Student: The binder covers a surface of strands, nearby loops and a short stretch of helix on the Veg protein from Bacillota. It is a nanobody, numbered sequentially along its chain.

The target sequence is: MEKLKTIATIKRDIEDHVGQKVTLKANGGRKKILVNNGVIESTYPSIFVVRLETDTQRTVTYSYSDVLTKTVQLYFAV

The starting nanobody is: EVQLVESGGGLVQPGGSLTLSCAASGSISSFYTIAWYRQAPGKKRELVAGIHSNGELFYMDSVKGRFTISRDNAKNSVYLQMNSLRAEDTAVYYCAAQPRSDLFYQYWGQGTLVTVSS

Predicted complex (target, then binder):
């Protein structure tokens, strides 16, 4: 049985990976797929925060709905 | 290119209120996220409150019910109303904007100091 993706399951998956490495892929508009690595730093009811490996003073934020719609894609390390 | 300038910080007694303002130069109307962060001495910068481009507001648990984020697109400005301030709210507060076209970069202001002390 194929599991349906929901906001709740996406949120749970991300919460379970707080402190772990993640690869972010996003469509940078019509030009390129943008890729960066970071760590899931914190979660909130509607959004989560990723601290970037390339600059640890920088974070990026995404909503769980942006993951659902694949505006941003997350790949966790094994 | 966006420049962000925070204002409104200062010294306030516990239980008091402050309103922080973040004025932006350039186009902020389509930001993916615009948010307030804070950093106390010796601590990592932490997200306080933000506005996502879908209209959702989000708050860290410790400020829910006390802080309110809002924005005025006509003035290219974002506000943080801080009520019932506590000593643990003492920090430098930063305005940050994450543009949709650069999901791996945020613009940051230089910060405004909030000190809550009796």

How do they meet?

Tutor: All the complexes here are computer models, so structures and binding outcomes alike are predicted, not measured. CDR3 lies across the target strands bearing Ala26, Leu34 and Val60. CDR1 and CDR2 reach the target's helical Asp66, and the framework rests against its Tyr44.

Student: Should D102N, in CDR3, be considered a gain-of-binding variant?

Tutor: Yes, it is predicted to gain binding, and it becomes the working design. Asp102 has no stable target contact, whereas Asn102 nestles against the target's Gly28 and Gly29. Glycines leave their backbone exposed, and a neutral amide probably suits those carbonyls better than a negative charge does.

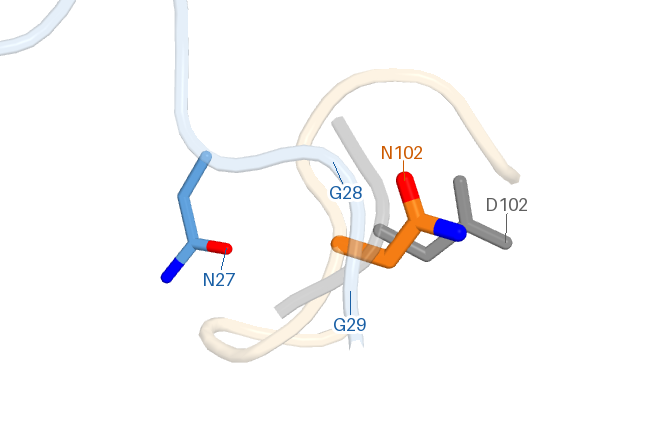
D102N beside target Asn27, Gly28 and Gly29, with the old side chain gray, the new one orange and target residues blue. Dashes in these pictures mark polar contacts in a single prediction; the text goes by what most predictions agree on, which may be fewer bonds.

Student: How does L103Y, next door, compare with the working design in affinity?

Tutor: Its predicted affinity falls short, so leucine stays. Leu103 rests on target Ala26 and makes backbone hydrogen bonds to Asn27 and Tyr62. Tyrosine meets target Leu34 instead, and the pose shifts: the framework gains contacts, but hydrogen bonds to target Gly29 and Asp66 disappear. The ring seems to fit leucine's site poorly.

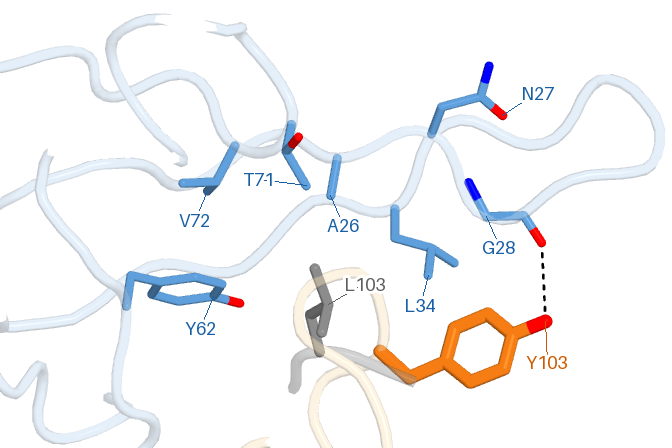
L103Y with target Ala26, Asn27, Leu34 and Tyr62.

Student: How does Y32M in CDR1, together with N54L in CDR2, stack up on binding?

Tutor: Roughly level in the models, and neither is kept. Tyr32 lies against target Tyr62 and hydrogen-bonds to Asp66, while methionine only grazes Asp66 and Thr71. Leu54 loses asparagine's faint contact with target Ser65, and the binder's Glu56 picks up target Ser46. Either tyrosine's contacts add little overall, or the changes offset each other.

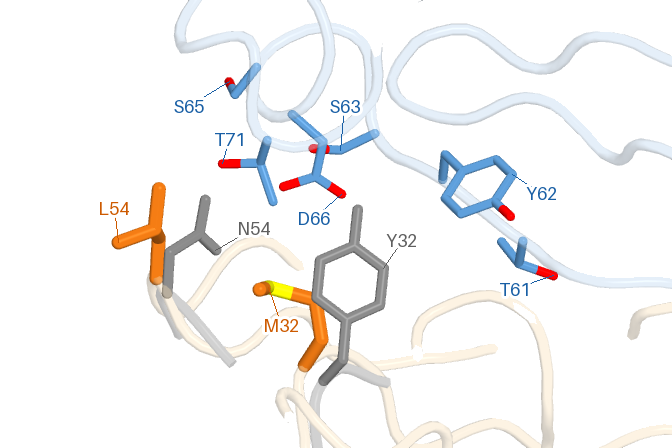
Y32M and N54L with target Tyr62, Ser65, Asp66 and Thr71.

Student: Does S101D, in CDR3, count as a gain in binding?

Tutor: No, it is predicted to be neutral, so Ser101 remains. Both residues form the same backbone-to-backbone hydrogen bond with target Gly29. That bond needs no side-chain atoms, which may explain the tolerance.

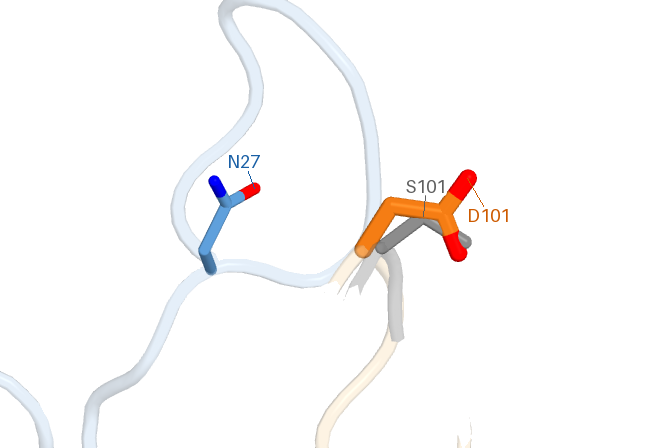
S101D beside target Asn27.

Student: How does the CDR3 pair R100L and Y105I compare in affinity?

Tutor: It is predicted to outperform the working design, and both mutations carry forward. Arg100 only brushes target Asn27, whereas Leu100 makes a backbone hydrogen bond to it. Ile105 trades tyrosine's packing against target Arg58 for glancing contact with Arg58 and Val60. The loop may settle better, but neither mutation can be credited alone.

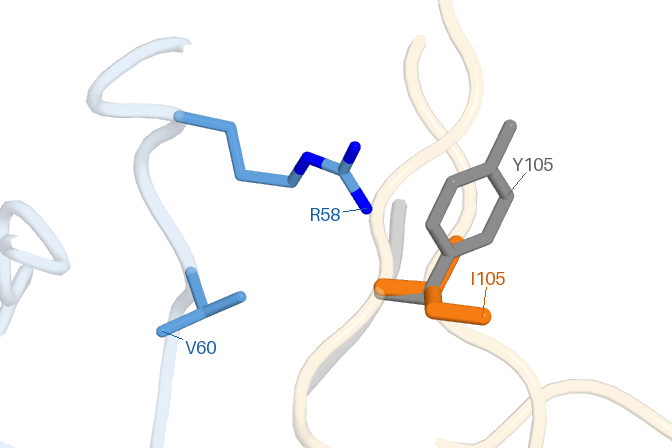
Y105I with target Arg58 and Val60.

Student: How does N102S stack up against the working design?

Tutor: Far behind it in predicted binding, so Asn102 stays. In the working design, asparagine hydrogen-bonds to the backbone of target Gly28 and lies against both glycines. The serine variant has no reliably modelled pose, so its contacts are unknown. Serine may be too short to do the same job.

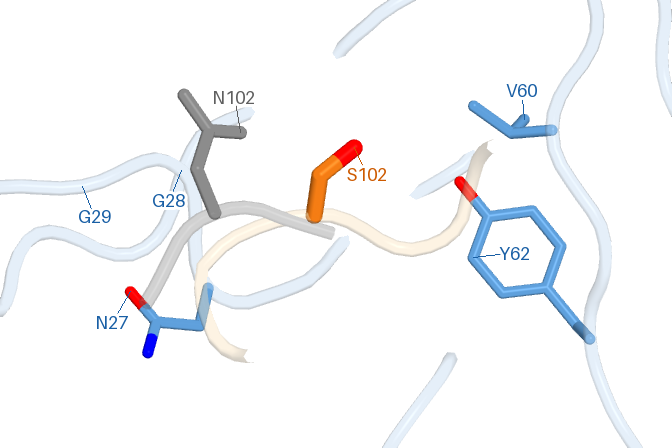
N102S overlaid on the earlier design's pose, with target Asn27, Gly28 and Gly29.

Student: Is Y32I a gain-of-binding variant?

Tutor: Yes, the models show a gain, and it is adopted. Isoleucine gives up tyrosine's packing on target Tyr62 and its hydrogen bonds to Ser63 and Asp66, merely skimming Asp66 and Thr71. Meanwhile, the binder's His52, Phe58 and Gln98 gain packing against target Asp66, Ser46 and Tyr62, respectively, though Gln98 loses its packing on target Thr61. A compact, branched residue may let its neighbors sit closer. Removing the ring may not be enough, since methionine, paired with N54L, comes out level.

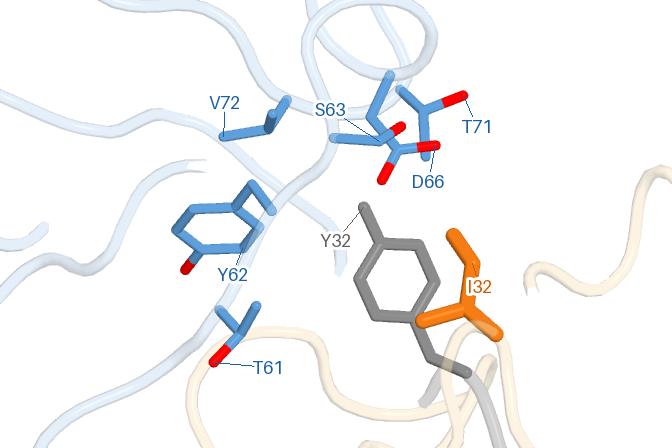
Y32I with target Tyr62, Ser63, Asp66 and Thr71.

Student: How does the affinity of Q106K, late in CDR3, compare?

Tutor: It is predicted to fall far short, and it is dropped. Gln106 now lies against target Val60 and hydrogen-bonds to both the backbone and side chain of Thr61. With lysine, the binder cannot be placed with confidence. An amide both donates and accepts hydrogen bonds, while lysine's amine only donates, which could be the problem.

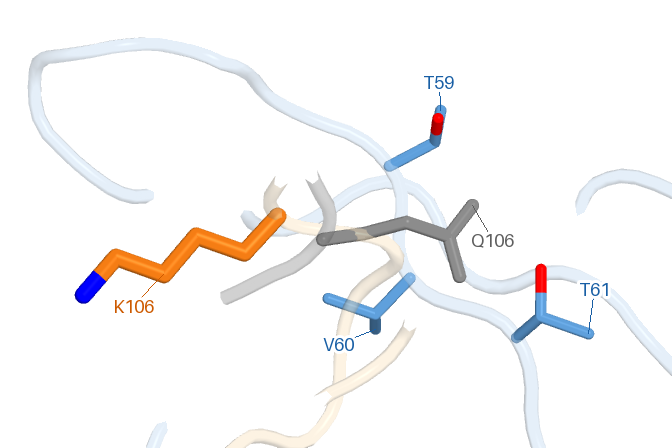
Q106K overlaid on the earlier design's pose, with target Thr59, Val60 and Thr61.

Student: Where does T33I in CDR1, combined with I105V, stand on binding?

Tutor: Ahead, by prediction, and both join the working design. Thr33 has no lasting contact at this stage, whereas Ile33 packs along target Thr61, Tyr62 and Ser63. Val105 brushes target Arg58 and Val60 just as isoleucine does. The added nonpolar packing is a plausible cause, although the two mutations are not separated.

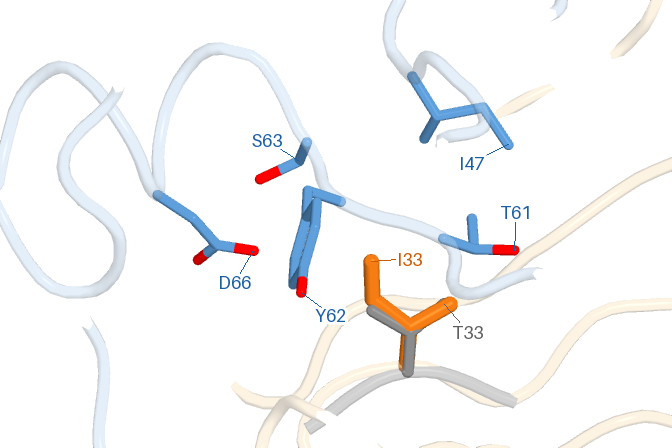
T33I with target Thr61, Tyr62 and Ser63.

Student: Should N102F with V105Q be considered a gain?

Tutor: No, it loses a great deal of predicted binding, and neither is kept. Phe102 finds no stable contact, giving up asparagine's hold on target Gly28 and Gly29. Gln105, like valine, only skims target Arg58 and Val60. The binder's Gln106 also loses its bond to the backbone of target Thr61. Losing Asn102 is the likelier cause, given N102S, but V105Q may contribute.

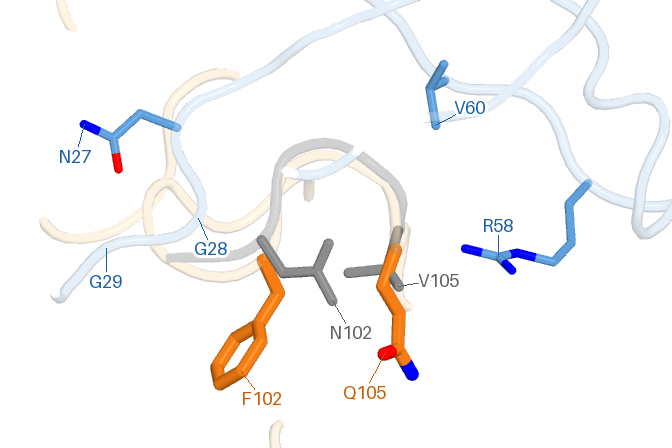
N102F and V105Q with target Gly28, Gly29, Arg58 and Val60.

Student: How does F104L, in CDR3, compare with the working design?

Tutor: Its computed affinity falls short, so Phe104 stays. The ring spreads across target Leu24, Ala26, Asn27, Gly28, Leu34, Asn36 and Leu52, and its backbone bonds to Arg58. Leucine retains only Gly28, Leu34 and Asn36, apparently underfilling this partly hydrophobic patch. The binder's Arg45 also comes near target Arg51, where like charges may repel.

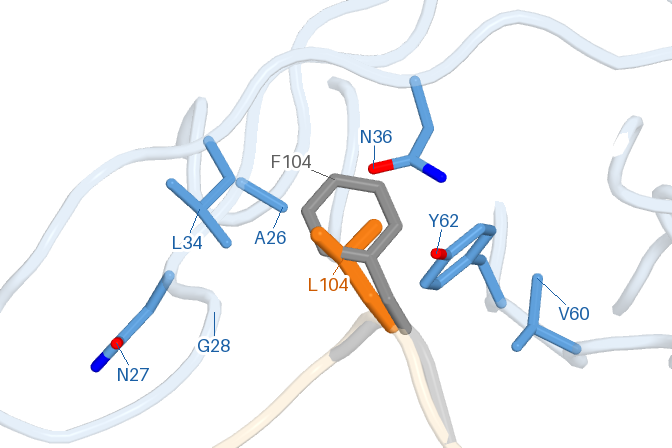
F104L with target Ala26, Gly28, Leu34 and Asn36.

Student: How does Q106K stack up now that Ile33 and Val105 are present?

Tutor: Far behind again in predicted binding, so glutamine remains. Gln106 has the same contacts with target Val60 and Thr61, and lysine again yields no trustworthy pose. Seeing this in two backgrounds suggests the site suits a neutral amide better than a long, charged side chain.

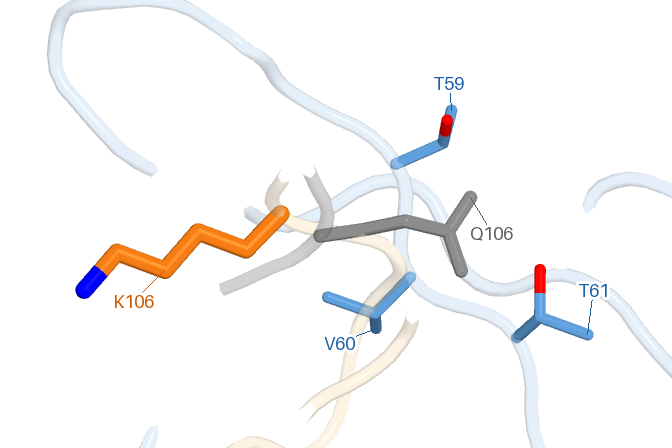
Q106K laid onto the earlier design's pose, beside target Thr59, Val60 and Thr61.

Student: Does L103P gain binding?

Tutor: No, the predicted loss is large, and leucine is retained. Proline keeps the backbone bond to target Tyr62 and packs there, but loses leucine's contacts with Ala26, Thr71 and Asn27. The binder's Ser101 and Asn102 also lose their bonds to the target glycines, despite new contacts from its Asn54 and Gln98. Proline has no backbone NH and restricts the chain's shape, so it probably disrupts the loop's pairing with the target strand.

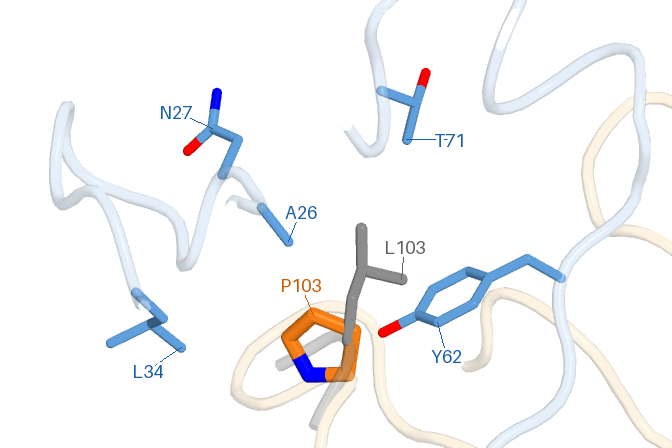
L103P with target Ala26, Asn27, Tyr62 and Thr71.

Student: How does I33S with L103K compare in affinity?

Tutor: It is expected to fall far short, and both are discarded. Ile33 normally covers target Thr61 through Ser63, and Leu103 meets target Ala26 and Thr71. The variant's pose is too uncertain to assign contacts. Polar replacements plausibly spoil this packing, but their separate effects are unknown.

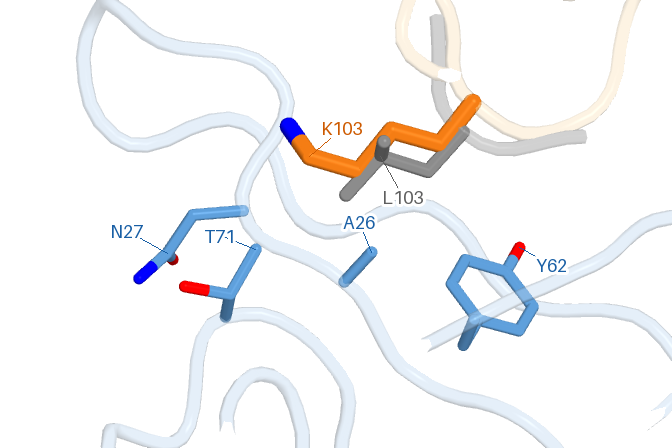
L103K with target Ala26, Asn27, Tyr62 and Thr71.

Student: How does F58L in CDR2, along with V105E, stack up?

Tutor: Far behind on modelled binding, so neither carries forward. Phe58 covers target Ser46 and Ile47, while leucine reaches only Ile47. Glu105, like valine, just grazes target Arg58 and Val60, with no salt bridge evident. The binder's Phe104 and Gln106 also lose their packing on target Leu52 and Val60, respectively. These modest changes do not fully explain so large a drop.

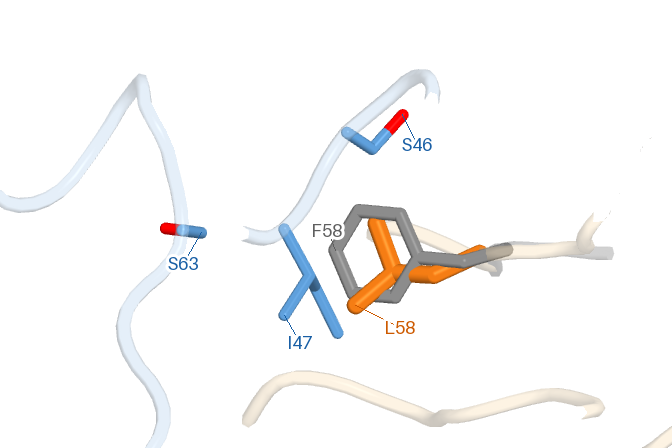
F58L with target Ser46, Ile47 and Ser63.

Student: Is S101T with L103W a gain-of-binding variant?

Tutor: No, predicted binding drops sharply, and the working design stands. Thr101 keeps serine's backbone bond to target Gly29. Trp103 keeps leucine's backbone bonds and extends its packing from target Ala26 and Thr71 to Asn27, Tyr62, Asp66 and Val72. The contacts do not explain the loss. Crowding is possible, and would agree with L103Y, but S101T cannot be excluded.

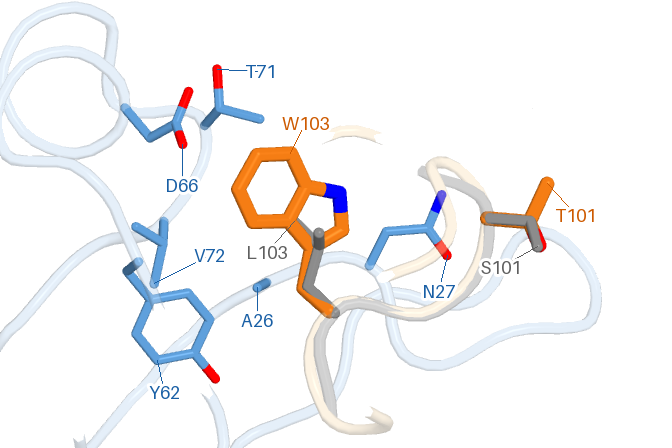
L103W and S101T with target Ala26, Asn27, Tyr62, Asp66 and Thr71.

Student: Which design is best overall?

Tutor: The one carrying Y32I, T33I, R100L, D102N and Y105V. It is predicted to bind far better than the starting nanobody, and its interface is modelled with confidence.

Its sequence is: EVQLVESGGGLVQPGGSLTLSCAASGSISSFIIIAWYRQAPGKKRELVAGIHSNGELFYMDSVKGRFTISRDNAKNSVYLQMNSLRAEDTAVYYCAAQPLSNLFVQYWGQGTLVTVSS

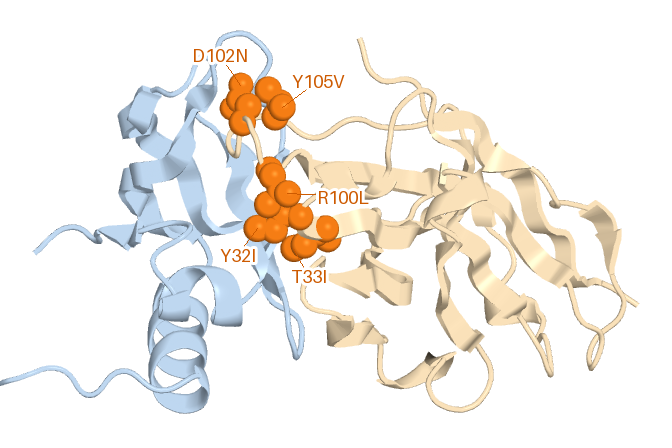
The whole final complex, with the target pale blue, the binder pale orange and side chains that differ from the start as orange spheres.

Student: What does this target want from a binder?

Tutor: The predictions favor a CDR3 whose backbone pairs with target Asn27 and Gly29, supported by closely fitted side chains. On the binder, that means asparagine at 102 against the target glycines, leucine at 103, phenylalanine at 104 across the leucine-rich patch, and glutamine at 106 bonding to target Thr61.

They also favor compact hydrophobic residues in CDR1, with Ile32 supported on its own and Ile33 as part of a pair. Leu100, Val105 and Phe58 are likewise judged only in paired mutations, while binder position 101 tolerates aspartate.

The models argue against proline or bulky aromatics at 103, serine at 102, the smaller leucine at 104 and lysine at 106, and against making 33 and 103 polar together. They favor preserving the loop's backbone pairing and fit over simply adding contacts.